User: What surface does this minibinder cover on adenylyl-sulfate kinase from Shewanella?

Target: MTGQVIWITGLPGAGKTTFSCALIERLSVAGMKTIHLDGDALRQVFSNQDYSQTGRLALAMQYAKLAGLLAGQGAHVVISTVSMFHQIHEWNRLNLPGYFEVFLNPPFEELKRRNQKGLYHGIDAHNLELALGMAPEFPKEPDLKLDNTNLDEFKIGVETVTRHCLTVFGASHD

Starting binder: MTAFDRPFDDRVTVRPIPGSGRRLSAIEIKPKDAPDYGEDTIVVRVADADLDSPLYQLALRTVIAWAGDLYDAAEAARR

Predicted starting complex, target first:
């Protein structure tokens, strides 16, 4: 039985890991065997390499293929990543089973207020590539776009994705 | 089994995630020679009540092997 892939993306500080953990807790209660892959933890592996678009794209593709492999084994994969490439999003939609794309998109002023790890010090909306090392290619057609600015919005978002996953899971087992 | 014989297998740790209502576990994979700063860790999170299930064991071995290949490629690129 092939698992689903839930792809959660957004800028640093958007709440990807917190969202992912809440989601896998909800899916676990329903009996789904879910694996969260934390893509942001891989940044240091390439710290001594070129942070060019080519290198980041290659890593993002390897991570997407890992998600597909695990889903092919029957795991339900929740993946969180700052990597935003239209090429990857397009590949994902064509190739990953049950692909559902979540874009956590707080207003930039909220990201600055959170200032995860000091990343946004001296940064504004017009020079984001200084903080990220490249210009982000925000998702064009996410299945869910969420500002994720308060607890109620967060809970509604997690519930929305949970219900989607359970609908797909129930349909594949009937 | 053999997936845990690679040089980084001594660096695979399982720890509970505090405050989770379902007792989530983080499975942290570090290269053998990585600094102890903790920021180059591959992190997988699962509900730990069923870590012995065949599905989770297969998935974890897959990620560990994939991580090993990734670290080997990064090491080769540094030369």
């Amino acid at each position: 039985m092939t698992g689903q892939v839930i792809w959660i993306t957004g800028l640093p500080g958007a709440g990807k890991t917190t969202f992912s953990c809440a989601l896998i807790e909800r899916l676990s209660v329903a009996g789904m065997k879910t694996i969260h892959l934390d893509g942001d933890a891989l940044r240091q592996v390439f710290s001594n390499q070129d942070y060019s678009q080519t290198g980041r794209l290659a890593l993002a593709m390897q991570y997407a293929k890992l998600a597909g492999l695990l889903a092919g084994q029957g795991a339900h994969v929740v993946i969180s990543t700052v990597s935003m490439f239209h090429q990857i999003h397009e590949w994902n939609r064509l190739n990953l089973p049950g692909y559902f794309e979540v874009f956590l998109n707080p207003p930039f002023e909220e990201l600055k207020r959170r200032n995860q790890k000091g990343l946004y010090h001296g940064i504004d909306a017009h020079n984001l590539e200084l903080a990220l090392g490249m210009a982000p290619e925000f998702p064009k057609e996410p299945d869910l776009k969420l500002d994720n600015t308060n607890l109620d919005e967060f809970k509604i978002g997690v519930e929305t994705v949970t219900r989607h996953c359970l609908t797909v899971f129930g349909a594949s087992h009937d | 089994m053999t997936a845990f014989d690679r040089p980084f297998d001594d660096r695979v740790t399982v720890r509970p995630i505090p405050g989770s209502g379902r007792r989530l576990s983080a499975i942290e994979i570090k290269p053998k020679d990585a600094p102890d700063y903790g920021e180059d860790t591959i992190v997988v999170r699962v509900a730990d009540a069923d870590l012995d299930s065949p599905l989770y064991q297969l998935a974890l071995r897959t990620v560990i092997a994939w991580a090993g290949d990734l670290y080997d490629a990064a090491e080769a690129a540094r030369r």

Expert: It covers a strand and the neighbouring helices. The binder's third strand pairs with the target's backbone at H36 and D38, its helix lies across target L42, V45, L66, L70 and Q73, and its second strand meets target C21, I24 and E25. All structures and binding effects here are computed, not measured.

User: Take that as the working design. Is T62Y tolerated without loss of affinity?

Expert: No, predicted affinity falls sharply. T62, in the binder's helix, rests against target L69 and L70 and hydrogen-bonds to Q73. With tyrosine, no reliable bound arrangement emerges, which suggests the ring is too large for the site. T62 stays.

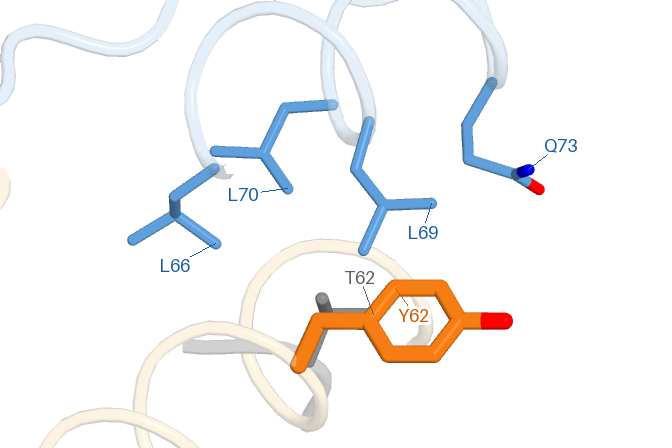
T62Y beside target L66, L69, L70 and Q73, with the old side chain gray, the new one orange and target residues blue. The close-ups each come from a single predicted structure, whose polar contacts are dashed; some don't hold up in repeat predictions, and the text doesn't count them.

User: A47L: keep or toss, binding-wise?

Expert: Toss; predicted binding worsens. A47, on the binder's third strand, only grazes target S28. Leucine presses against it, but binder V43 loses contact with target A41, so the added bulk may shift the strand.

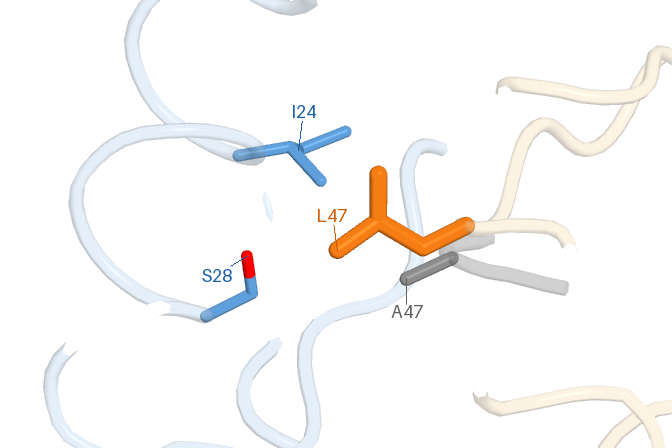
A47L near target I24 and S28.

User: Verdict on S20N/R78H?

Expert: Strongly detrimental in the prediction, so both are dropped. Binder loop residue S20 only brushes target E25, and binder helix residue R78 skims target V45 and N48. The variant cannot be placed on the target with confidence. Such light contacts do not explain this, and either mutation could be responsible.

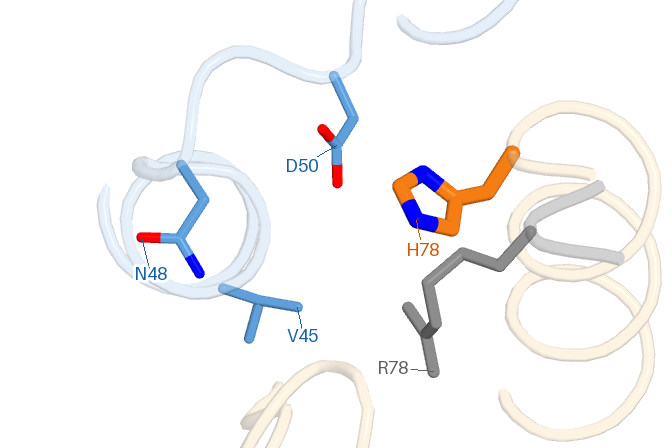
R78H near target V45, N48 and D50.

User: Comment on whether G21F/L55A favours or disfavours binding.

Expert: It is predicted to do neither. Binder loop position 21 retains its hydrogen bond to target E25, which uses the backbone. Alanine at helix position 55 gives up leucine's packing against target K33, Q73 and G74, while binder R22 and D50 gain contacts with target S28, perhaps compensating. The working design is unchanged.

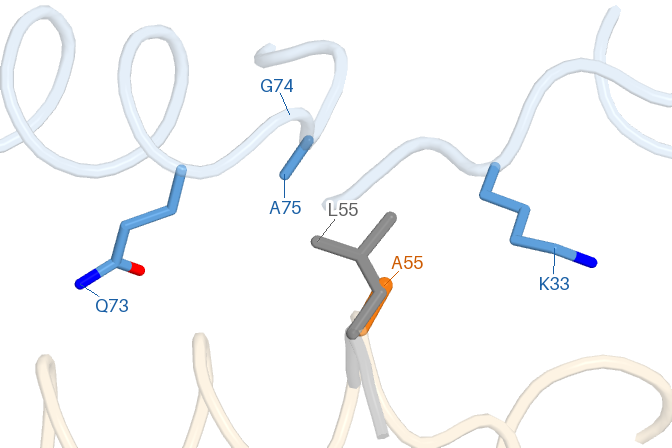
L55A near target K33, Q73, G74 and A75.

User: Does L24Y reduce how well the binder holds onto the target?

Expert: Yes, the modelled hold is greatly reduced. L24, on the binder's second strand, nestles against target C21, I24 and E25. Tyrosine yields no dependable complex, probably because its long, rigid ring cannot fit against that helix. Leucine stays.

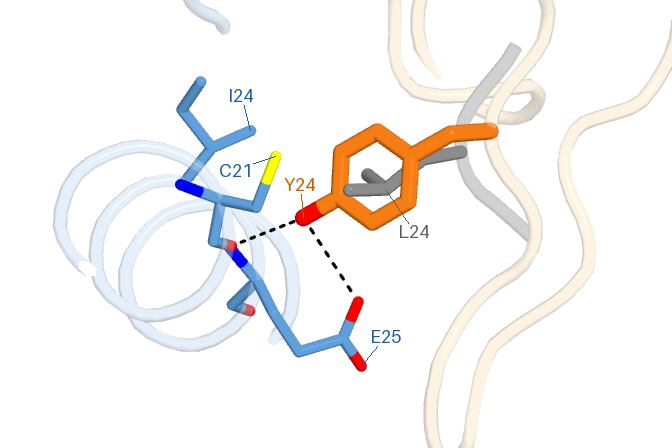
L24Y beside target C21, I24 and E25.

User: Is A59Y tolerated without loss of affinity?

Expert: No, predicted affinity drops, so it is discarded. A59, in the binder's helix, lightly touches target I35, L70 and Q73. Tyrosine packs against target L70, Q73 and A75 and hydrogen-bonds to the A75 backbone, but binder L55 loses its packing. The ring seems to displace a neighbour.

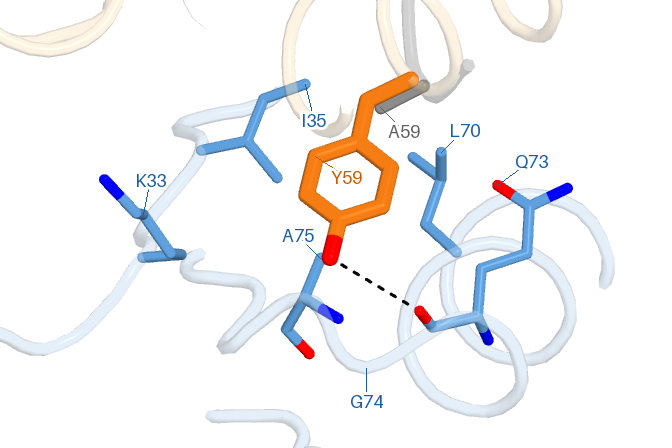
A59Y among target I35, L70, Q73 and A75.

User: L24Y/R45I: keep or toss?

Expert: Toss; computed binding is far worse, with no trustworthy placement. Binder R45, on the third strand, pairs with target H36 and forms a salt bridge to D38, which isoleucine cannot make. However, L24Y alone already disrupts the model, so the cost of R45I is unknown.

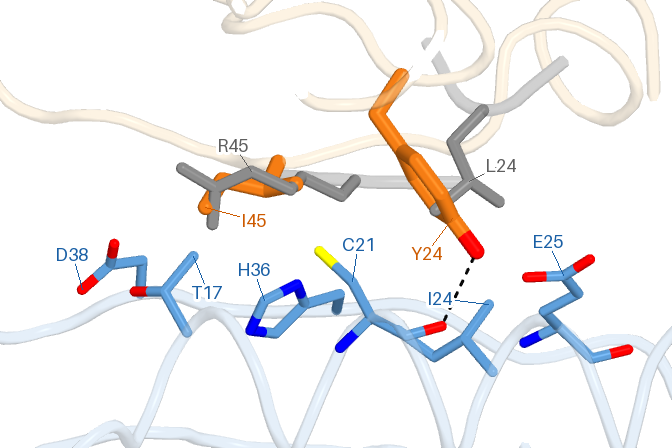
L24Y/R45I near target C21, I24, E25, H36 and D38.

User: Verdict on D50W?

Expert: Beneficial, by prediction, and it joins the working design. This binder loop position trades a salt bridge with target K33 for packing against G31 and K33. A broad ring may suit the exposed glycine and lysine's hydrocarbon stem better than a charge does. Binder D40 and Y56 also gain contacts, while V43 and L70 lose some packing.

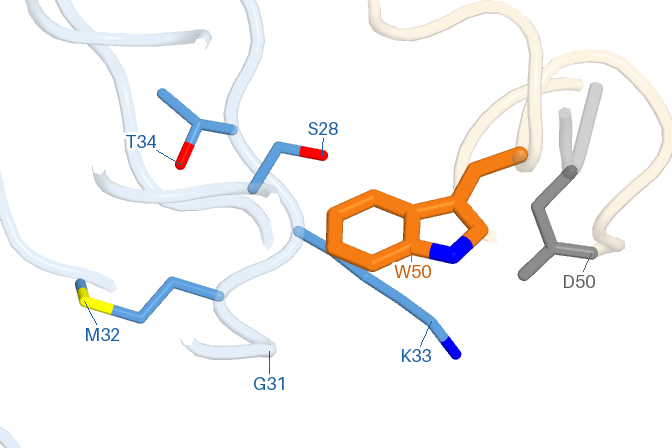
D50W near target S28, G31, M32 and K33.

User: With W50 in place, does T62Y favour or disfavour binding?

Expert: It strongly disfavours predicted binding and is dropped again. Threonine's fit against target L69, L70 and Q73 gives way to an uncertain complex. The improved loop apparently cannot offset crowding beneath the helix.

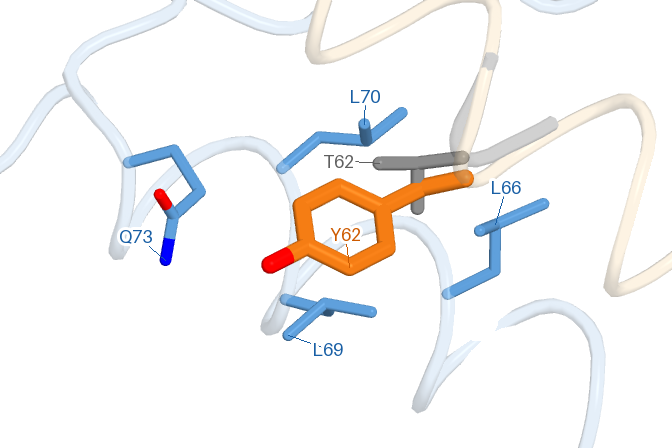
T62Y beside target L66, L69, L70 and Q73.

User: Does D72A reduce the binder's hold?

Expert: No, the predicted hold becomes firmer, and D72A is carried forward. Neither residue at this helix position steadily touches the target. Elsewhere, binder R23 gains a salt bridge to target E25 and binder L70 regains target F46, while binder D40 loses contacts. The benefit looks indirect, and the contacts do not reveal its cause.

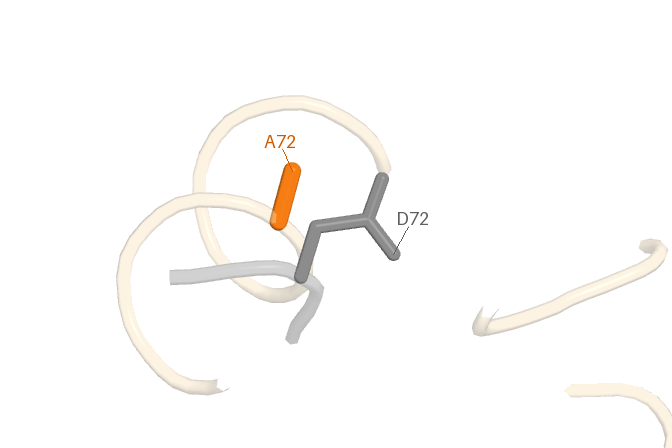
D72A, with no target residue close enough to draw.

User: Is A47T tolerated without loss of affinity?

Expert: No, the predicted loss is large, so alanine stays. Threonine leans on target S28, which alanine hardly reaches, but binder V43 loses its backbone hydrogen bond to target D38, and binder L24 parts from target C21. As with leucine, a larger side chain here seems to disturb the strand's seating.

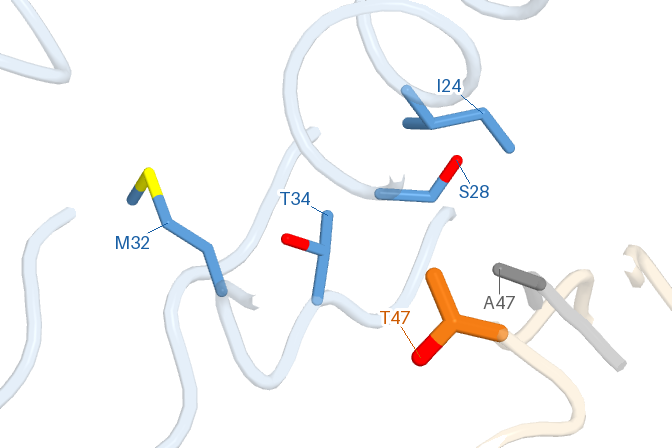
A47T near target I24, S28, M32 and T34.

User: T62Y/A74Y: keep or toss?

Expert: Toss; modelled binding worsens greatly. Binder Y62 retains target L69 but loses L70 and the Q73 hydrogen bond. Further along the helix, position 74 exchanges target F46 for V45 and L59. The binder's tail gains contacts while its I42 and V63 lose theirs with target L42 and L66, suggesting a displaced helix.

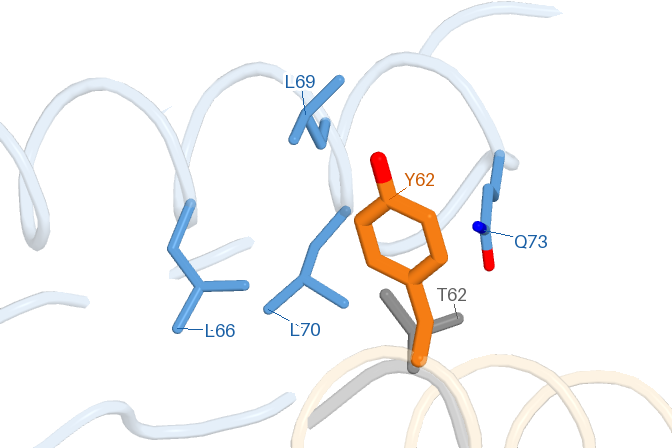
T62Y near target L66, L69, L70 and Q73.

User: Verdict on A74Y alone?

Expert: Neutral in the prediction, and not adopted. Alanine already touches target F46, and tyrosine adds V45 and Q49 without evident benefit. This points to T62Y as the main problem in the preceding variant.

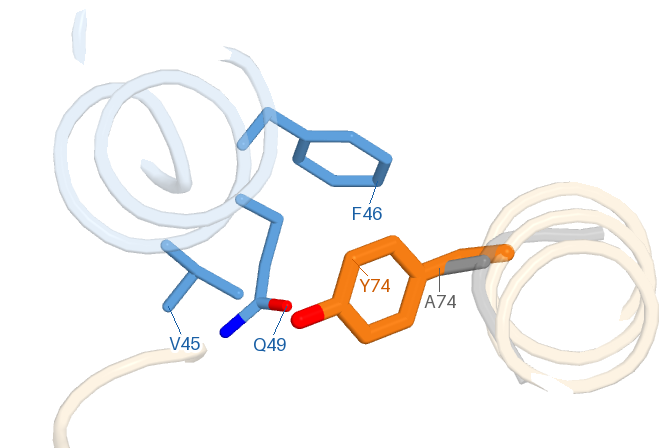
A74Y beside target V45, F46 and Q49.

User: Comment on whether V46M favours or disfavours binding.

Expert: It disfavours computed binding, so V46 remains. Both side chains pack against target I35, and binder D40 gains contact with target Q44, so the contacts do not explain the decline. Valine's branched shape may simply support the binder's third strand better.

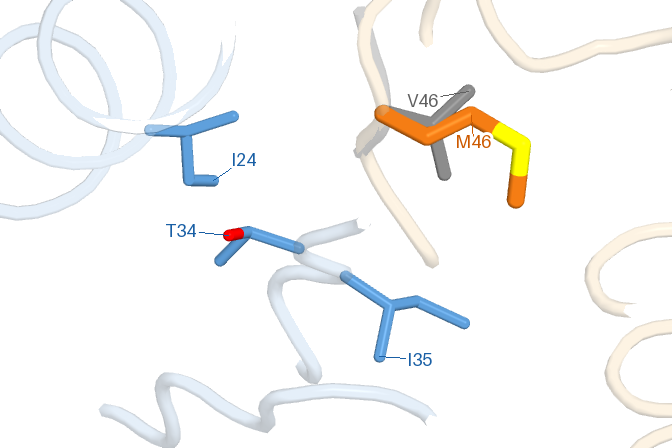
V46M near target I24, T34 and I35.

User: Does I17Q/A59S reduce the hold?

Expert: Yes, the expected hold is much weaker, and neither is kept. Binder loop position 17 loses a faint contact with target C21, while serine at 59 settles against target I35. Binder R23 and L55 lose some packing. A hydroxyl in that greasy spot could be costly, but the two mutations' effects cannot be separated.

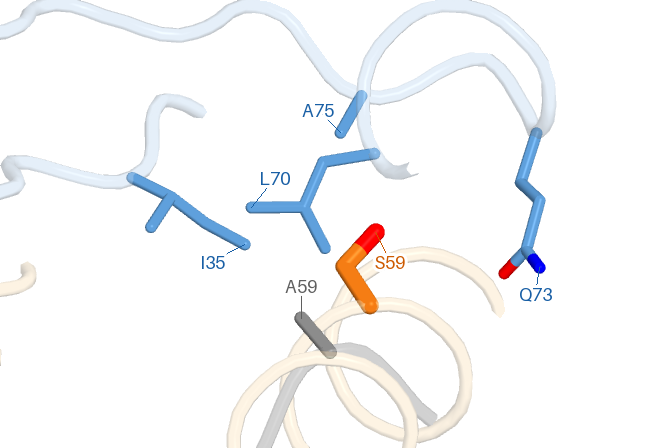
A59S among target I35, L70, Q73 and A75.

User: Is W50L tolerated without loss of affinity?

Expert: No, predicted affinity falls steeply, so W50 stays. In the working design, this binder loop tryptophan lies against target G31 and K33 and hydrogen-bonds to S28 and the M32 backbone. With leucine, no convincing complex emerges. Being hydrophobic is apparently not enough here: leucine has neither tryptophan's broad ring nor the polar contacts that tryptophan and aspartate each make.

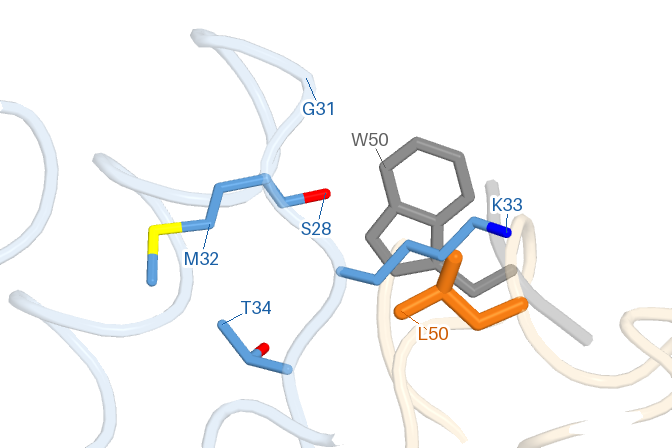
W50L near target S28, G31, M32 and K33.

User: R22D/L58M: keep or toss, binding-wise?

Expert: Keep; predicted binding improves, so both enter the working design. Binder loop position 22 goes from no stable contact to grazing target E25, and methionine at helix position 58 meets target Q73 as leucine does. Binder D40 gains hydrogen bonds to the target backbone at A41 and V45, and binder R45 reaches target C21, though binder R23 loses its salt bridge and V46 its packing. That resettling may explain the gain, but neither mutation can be credited alone.

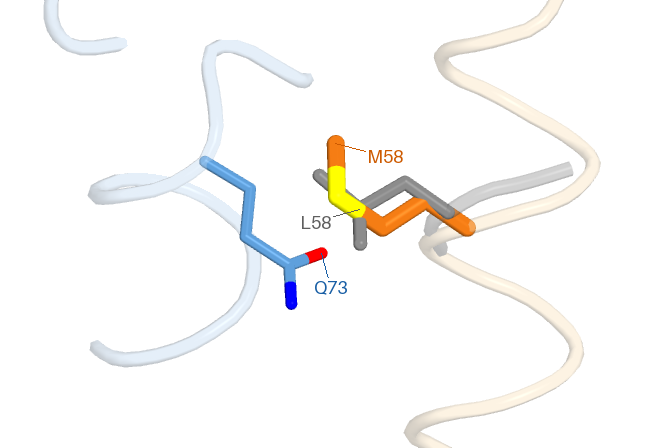
L58M beside target Q73.

User: Verdict on P31R/W66F?

Expert: Strongly detrimental to modelled binding, and neither is adopted. Position 31, on the binder's second strand, makes no lasting target contact with either residue. W66, in the binder's helix, sits among target L42, Q62, Y63 and L66 and hydrogen-bonds to the Q62 backbone. Phenylalanine keeps only the packing against Q62 and L66, and binder D40 and W50 also lose contacts. The smaller ring is a plausible cause, but P31R could contribute by altering the binder's fold.

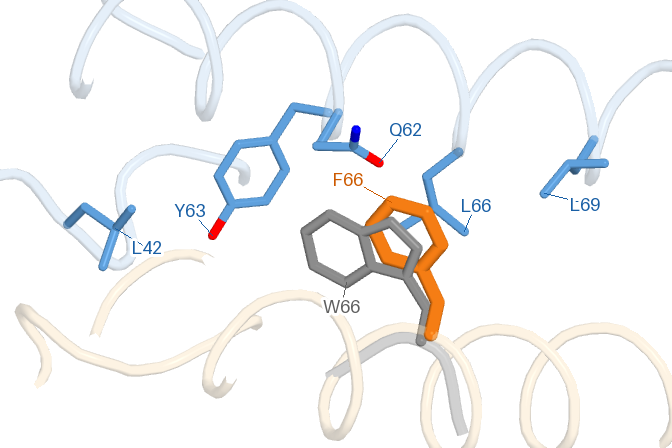
W66F among target L42, Q62, Y63, L66 and L69.

User: Which design is best overall?

Expert: The one carrying R22D/D50W/L58M/D72A. It is predicted to bind far better than the starting binder, and its interface is modelled with confidence.

Final binder: MTAFDRPFDDRVTVRPIPGSGDRLSAIEIKPKDAPDYGEDTIVVRVADAWLDSPLYQMALRTVIAWAGDLYAAAEAARR

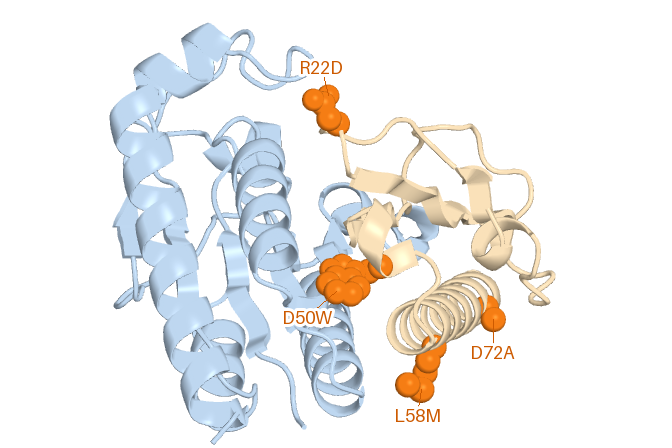
The whole final complex, with the target pale blue, the binder pale orange and the side chains that differ from the start as orange spheres.

User: What does this target want from a binder?

Expert: The predictions favour a paired strand beside a largely hydrophobic helix face. Binder V43 and R45 make backbone hydrogen bonds to target D38 and H36, with the arginine adding a salt bridge to D38. Along the binder's helix, a compact T62 fits against target L69, L70 and Q73, a large aromatic W66 spans target L42 and L66, and binder L70 and Y71 cover target V45. At the edges, the predictions favour leucine at binder position 24, tryptophan at 50 against target G31 and K33, and, away from the interface, alanine over aspartate at 72. Binder D22 and M58 are supported only as a pair.

They argue against tyrosine at binder positions 24, 59 and 62, enlarging A47, methionine at 46 and leucine at 50. Shrinking W66 or removing the R45 charge also looks risky, though neither is tested alone. Extra contact from a bulkier side chain seems to help little when it unseats the contacts around it.